The target was a coenzyme Q-binding protein COQ10 START domain-containing protein from Burkholderiales, possibly a single domain of it.

Target sequence: MSPTRFVLISRWRLHCPAPQVWALLTHLEGWPQWWPHVREVNIIKRSLPGQTGTHAQLTWQTALGYQLTIDALNTRTERHPDGHGEIEGQSNGDLRGHGLWLIDPVSPDVVDVTYRYQVELTRPWMRRFAPVLRGLFAWNHFTVMRAGAIGMARRLRCEVSEIANWRGGTA

Starting nanobody, numbered sequentially along the chain: QVQLAESGGGLVQPGGSLRLSCSASGGTFEYIIMGWYRQAPGKQRELVASIDPGPGGNTNYADSVKGRFTISRDNVEKRVYLEMNNLKPEDTAVYYCNAIENFTEYWGQGTQVTVSS

Predicted structure:
Amino acid sequence: MSPTRFVLISRWRLHCPAPQVWALLTHLEGWPQWWPHVREVNIIKRSLPGQTGTHAQLTWQTALGYQLTIDALNTRTERHPDGHGEIEGQSNGDLRGHGLWLIDPVSPDVVDVTYRYQVELTRPWMRRFAPVLRGLFAWNHFTVMRAGAIGMARRLRCEVSEIANWRGGTA
Amino acid sequence: QVQLAESGGGLVQPGGSLRLSCSASGGTFEYIIMGWYRQAPGKQRELVASIDPGPGGNTNYADSVKGRFTISRDNVEKRVYLEMNNLKPEDTAVYYCNAIENFTEYWGQGTQVTVSS
Repeated sequence: MSPTRFVLISRWRLHCPAPQVWALLTHLEGWPQWWPHVREVNIIKRSLPGQTGTHAQLTWQTALGYQLTIDALNTRTERHPDGHGEIEGQSNGDLRGHGLWLIDPVSPDVVDVTYRYQVELTRPWMRRFAPVLRGLFAWNHFTVMRAGAIGMARRLRCEVSEIANWRGGTA
Repeated sequence: QVQLAESGGGLVQPGGSLRLSCSASGGTFEYIIMGWYRQAPGKQRELVASIDPGPGGNTNYADSVKGRFTISRDNVEKRVYLEMNNLKPEDTAVYYCNAIENFTEYWGQGTQVTVSS
């Protein structure tokens, strides 16, 4: 796998009902209120009711001292009768990739949230130093994801009991 | 599609109280962030209050209304309320119910609140 490409997976176990998690994740302009690393969200285009295509520009403050600007396009938003849900999107800008949120109710008051991000670095300095800095970039992503889990739990007044992170793409 | 209908507006004297109500239909209410916005003549629409879904859902208030207004929701009846106390002339505006579901935003028709001697 190229040193500029990552498959990054996080799973959170939250002790709150799945609908509350879904509501926060699908309200992009609210993310800065609970996700410390999200500095700004600008809605570029909002999809029509019942459709996908909402496009937003997000500014992320990394744990490494620099900022990333990412355009996110929602391409699928699907809830199933059993409460299981999927939110899918594409990113472009400083990172190019594909993201998938899975919201899996464990019980009425416990939900597992998984985020799978397949991503390529686009900024020249990140690409140039990726062979050496690959681990640090992955660490930053997981640090940002951990802060998201804790921030969401605080916002929803619930407990996060597990945060697991790993890299995919190794057979 | 979420459909929103407001009620409870009217004319009230300074220091008085009103309770706004908004019914929501056509969506899955337990997934919806509900809110109230207002727009005074010649001004931009501004957030008044919002409430997250679920029991004890987190609330958010504009600084100008903190301590005077209270947002609440009834998940059984699928309604959101705004209790407005100690009303001031500057609270005069059209108040709009707002809902957010699945990256999409919905608005009611608005209800007039007028605070005047």

All structures and binding effects described here were computed, not measured.

The first variant, P53→K/E101→D, was made from the starting nanobody, the initial incumbent. In CDR2, P53 had rested against target A23, while E101 in CDR3 had formed a salt bridge with target R79. The modelled interaction became much weaker, and the variant could not be placed reliably. Lysine may have been too large for the site, or aspartate too short to reach the arginine.

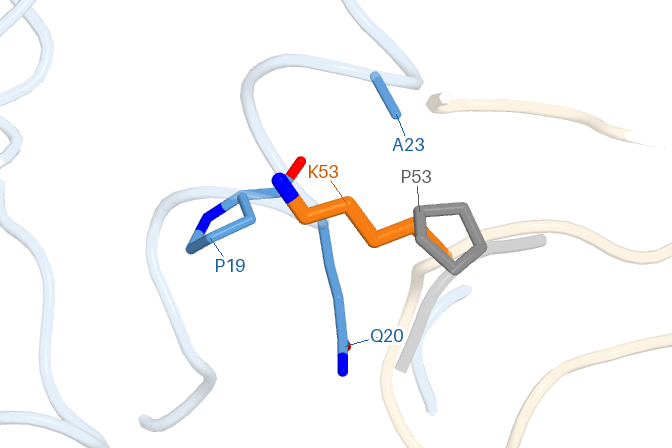
P53→K laid onto the incumbent's pose, with the old side chain gray, the new one orange and target P19, Q20 and A23 blue. Only one of the repeated predictions is pictured each time, with dashes for its possible hydrogen bonds; the discussion ignores those that don't recur across predictions.

Y31→F/F103→T changed a CDR1 tyrosine lying against target P19, W22 and R79, and a CDR3 phenylalanine nestled among target T26, L28, T54, N74, T77 and I87. The result was a far weaker modelled interaction, with no dependable pose. Threonine probably could not fill the space left by the ring, although the missing tyrosine hydroxyl may also have mattered.

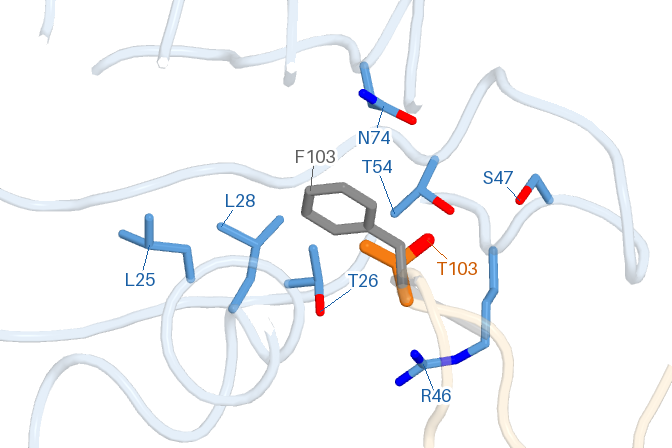
F103→T laid onto the incumbent's pose, near target T26, L28, T54 and N74.

In CDR2, D52→A/N58→I replaced an aspartate salt-bridged to target R155 and an asparagine that touched R155 and hydrogen-bonded to target R157. The modelled interaction weakened. A52 made no persistent contact, I58 lay against both arginines, and binder G56 lost its backbone hydrogen bond to R157. The added nonpolar contact apparently did not repay these losses.

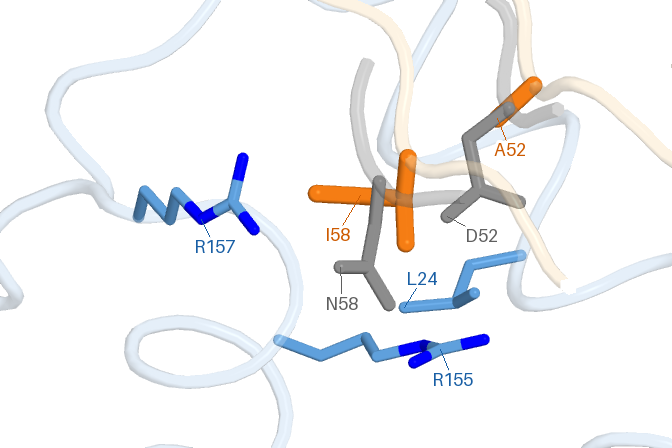
D52→A/N58→I beside target L24, R155 and R157.

D52→A was then tested alone, again removing the partner of target R155. This made the modelled interaction much weaker. A52 found no lasting contact, and binder G56 and N58 both lost their hydrogen bonds to target R157. Alanine seemingly gave up an anchor for the loop and offered nothing in return, a loss that I58 had partly cushioned in the previous variant.

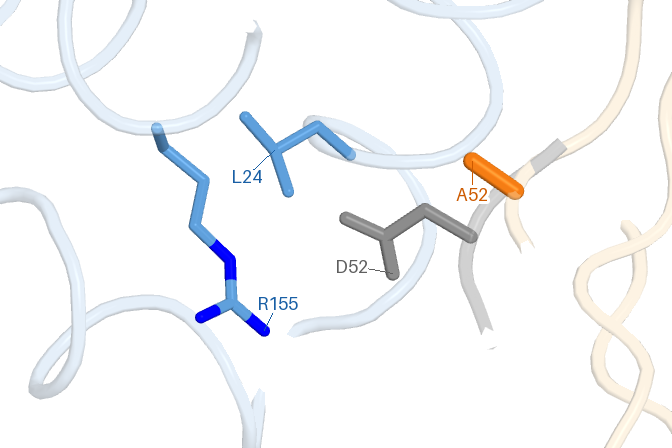
D52→A with target L24 and R155.

G56→L/F103→Y altered the CDR2 glycine whose backbone bonded to target R157 and the phenylalanine packed around target L28 and I87. The modelled interaction was far weaker, and the binding geometry was left uncertain. The extra hydroxyl may have crowded the phenylalanine's site, or leucine may have disfavored a backbone shape that glycine allowed.

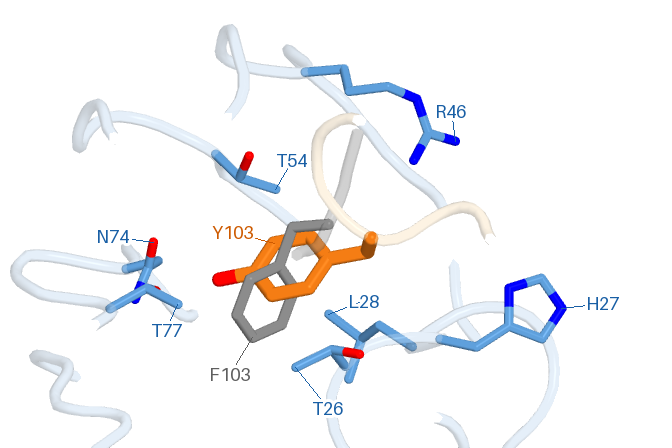
F103→Y among target T26, L28, T54, N74 and T77.

Next came G54→L/I100→N. Binder G54 in CDR2 had only grazed target Q20, and I100 in CDR3 had leaned on target H27. A weaker modelled interaction followed. N100 kept that contact and added a hydrogen bond to H27, while L54 merely brushed target P19. Elsewhere, binder E30, G56 and N58 lost contacts with target P19, R157 and R155, respectively, suggesting a shift that cost more than the new bond supplied.

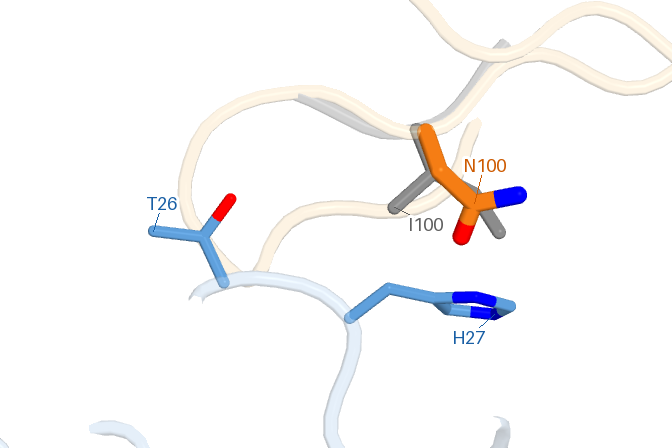
I100→N beside target T26 and H27.

D52→W/E105→Q removed two acidic side chains: the partner of target R155, and a CDR3 glutamate that paired with target R46 but also sat near the like-charged target E29. The modelled interaction weakened sharply, and no credible pose emerged. Tryptophan's bulk was a plausible cause, though the substitutions were not tested separately.

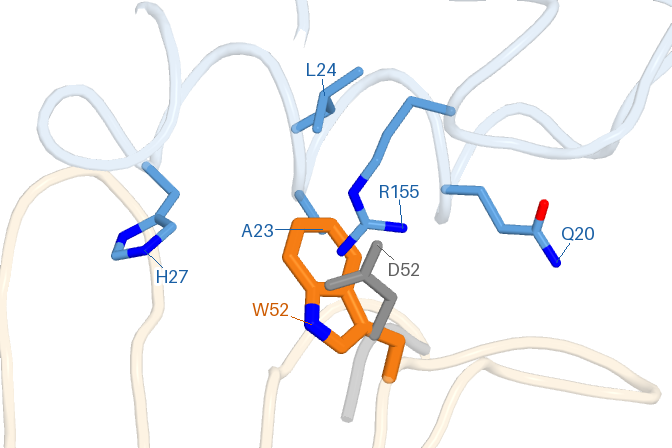
D52→W near target A23, L24, H27 and R155.

T104→E changed a single CDR3 residue that had rested on target P49. On its own, it made the modelled interaction much weaker and left the nanobody without a well-defined placement. A longer, charged side chain probably suited this proline-containing loop poorly, but there were no reliable contacts to confirm it.

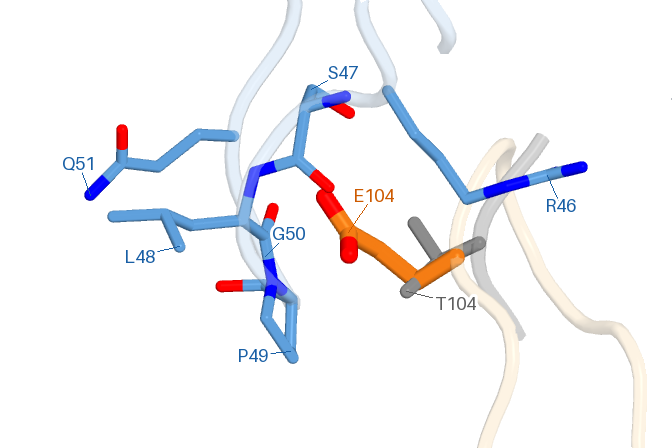
T104→E laid onto the incumbent's pose, by the target loop around R46, L48 and P49.

G54→L/N102→T combined leucine at the glycine near target Q20 with a change to a CDR3 asparagine, which had hydrogen-bonded to target W22 and R79 and packed against W22 and T77. The modelled interaction got weaker. L54 now reached target Q20, L24, R155 and L156, but T102 touched only W22 and T26. Despite some gains nearby, binder T28, I33 and G56 lost contacts with target R79, A23 and R157, respectively. Threonine may have been too short, and both variants containing L54 had lost the G56 bond, hinting at a disturbed CDR2.

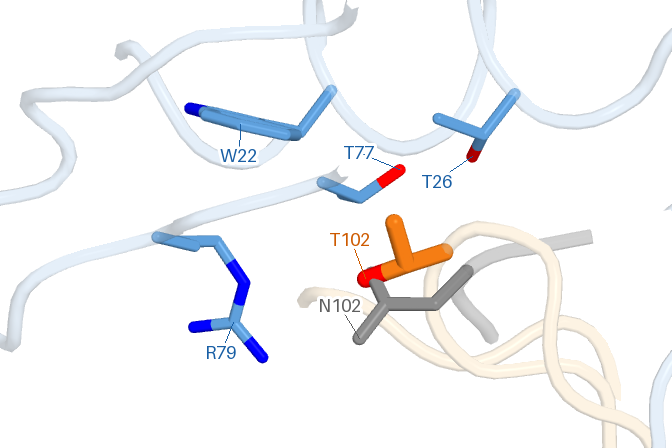
N102→T with target W22, T26, T77 and R79.

N102→L replaced the same asparagine, the hydrogen-bonding partner of target W22 and R79, with no other change. The modelled interaction grew stronger, and this variant became the incumbent. L102 packed against target W22, T77 and R79 without those hydrogen bonds. Leucine resembles asparagine in shape, so it probably kept the reach that threonine lacked while better matching the tryptophan ring and the arginine's hydrocarbon stem.

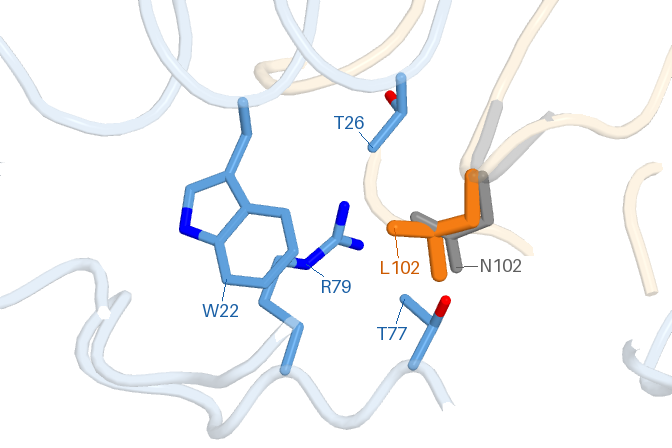
N102→L against target W22, T26, T77 and R79.

On that background, I33→V/D52→I shortened a CDR1 residue touching target A23 and H27 and replaced the aspartate paired with target R155. The modelled interaction strengthened, and both substitutions were carried forward. V33 kept the same partners, I52 packed against target L24, and framework residue N60 gained contact with target Q33. A medium-sized hydrophobic side chain may have compensated for the salt bridge where alanine was too small and tryptophan too large, although the share due to V33 was unknown.

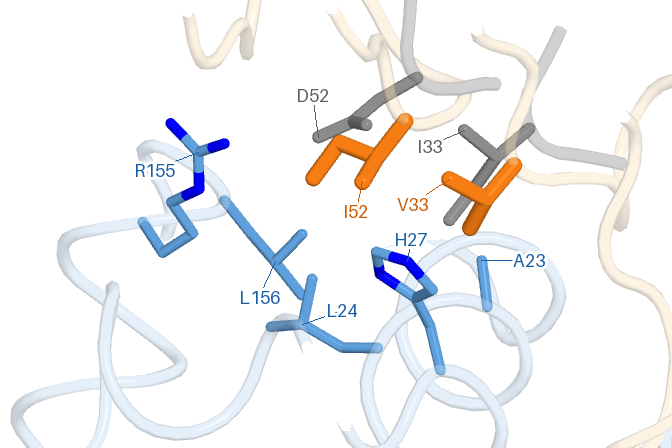
I33→V/D52→I facing target A23, L24, H27 and R155.

Y31→M/I100→L exchanged the tyrosine on target P19, W22 and R79 and the isoleucine on target H27. Relative to the new incumbent, the modelled interaction was much weaker. Both new residues kept the same neighbors, yet binder E101 lost its salt bridge to target R79, and the F103 backbone lost its hydrogen bonds to target T26 and T54. The original side chains may have helped hold CDR3 in position through their shapes.

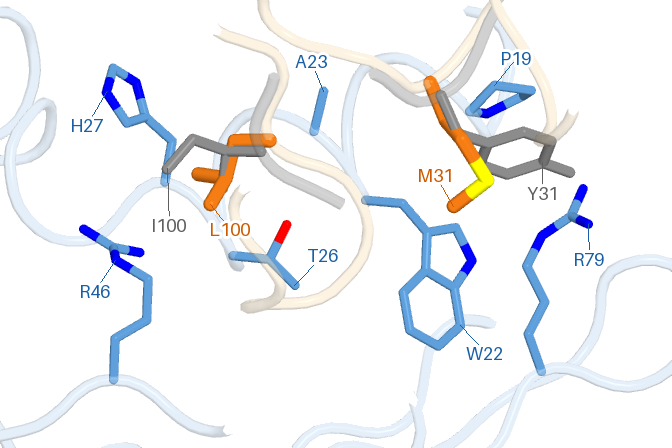
Y31→M/I100→L with target P19, W22, H27 and R79.

In N58→L/F103→N, the outgoing asparagine had touched target R155 and bonded to its backbone, and the phenylalanine had filled the site around target L28 and I87. The modelled interaction came out far weaker. L58 lay against target R155 and L156. N103 hydrogen-bonded to target T54 and N74, but the ring's packing and the backbone bond to target T26 were gone. Polar contacts were probably a poor exchange for that fit, though L58 may have contributed.

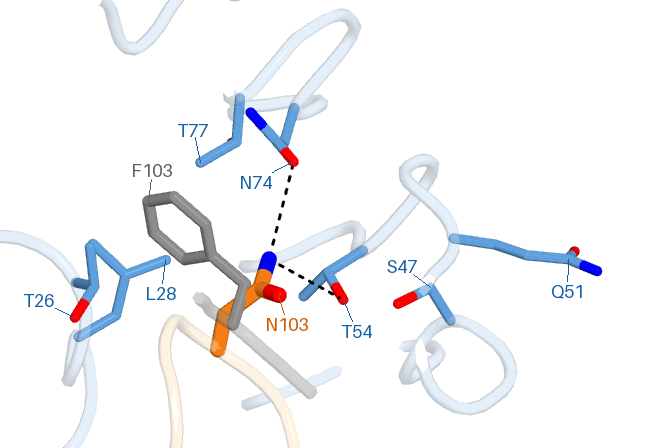
F103→N among target T26, L28, T54 and N74.

T28→W/Y106→H changed a CDR1 threonine that by now scarcely reached target R79 and a CDR3 tyrosine resting on target P49. A much weaker modelled interaction resulted. W28 spread across target R79, H80 and P81, H106 stayed on P49, and the binder's F103 backbone bonded to target R46, while binder N60 lost touch with target Q33. These contacts did not explain so large a decline.

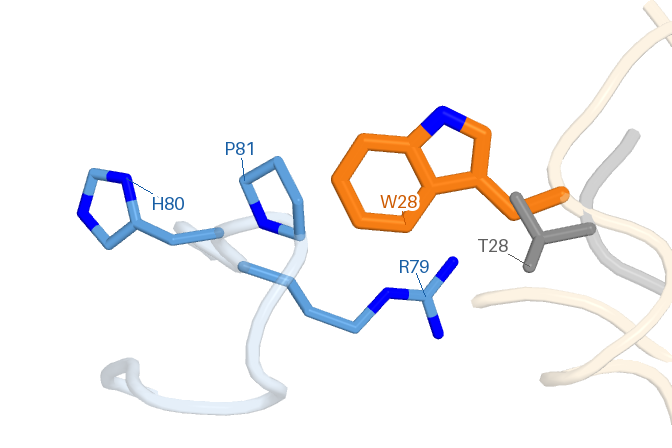
T28→W against target R79, H80 and P81.

N58→G/E105→Q removed the side chain bonded to the backbone of target R155 and neutralized the glutamate lying by target R46 and E29. The modelled interaction became stronger, and the variant replaced the incumbent. G58 hardly contacted R155, Q105 still packed on R46 without a salt bridge, and the binder's F103 backbone gained a hydrogen bond to R46. Relief of repulsion from E29 or greater freedom in CDR2 could have been responsible. The result also pointed to W52 as the likelier problem in the earlier variant containing Q105.

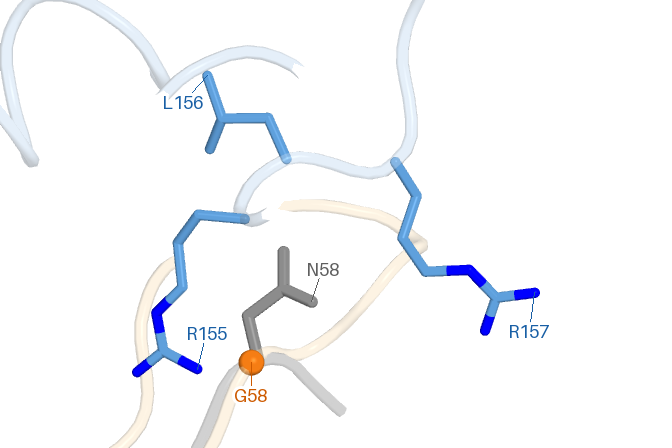
N58→G near target R155, L156 and R157.

This design, carrying I33→V/D52→I/N58→G/N102→L/E105→Q, was the best overall. Its interface was predicted with confidence, and its modelled interaction was much stronger than that of the starting nanobody.

Final sequence: QVQLAESGGGLVQPGGSLRLSCSASGGTFEYIVMGWYRQAPGKQRELVASIIPGPGGGTNYADSVKGRFTISRDNVEKRVYLEMNNLKPEDTAVYYCNAIELFTQYWGQGTQVTVSS

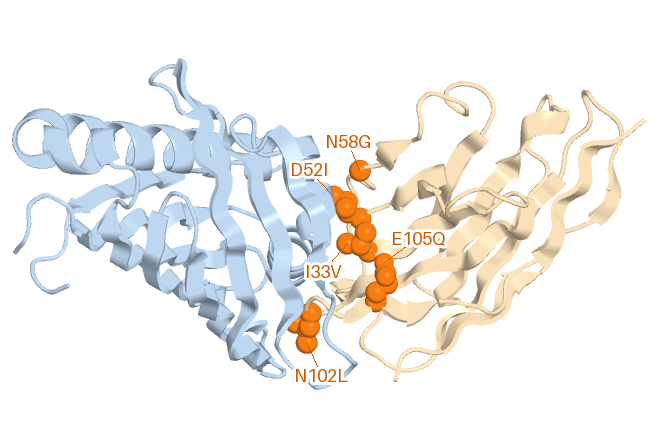
The final complex, with the target pale blue, the binder pale orange and side chains that differ from the start as orange spheres.

The predictions favored an interface centered on CDR3. Binder F103 packed among target T26, L28, T54, N74 and I87 and made backbone hydrogen bonds there; every variant replacing it fared much worse, though each carried a second substitution. The clearest single gain came from leucine at binder position 102, against target W22, T77 and R79. Around this core, the favored design kept E101 paired with target R79, Y31 over target P19 and W22, I100 on target H27, and uncharged T104 and Y106 on target P49.

Along the target helix bearing A23 and L24, the predictions favored compact nonpolar side chains at binder positions 33, 52 and 53. Neutral Q105 near target E29 was favored together with G58. They argued against glutamate at binder position 104, alanine at 52 and, less certainly, tryptophan at 52 or leucine in place of binder G54 and G56. Extra hydrogen bonds or added bulk did not in themselves strengthen the modelled interaction, and well-fitted packing appeared to matter more.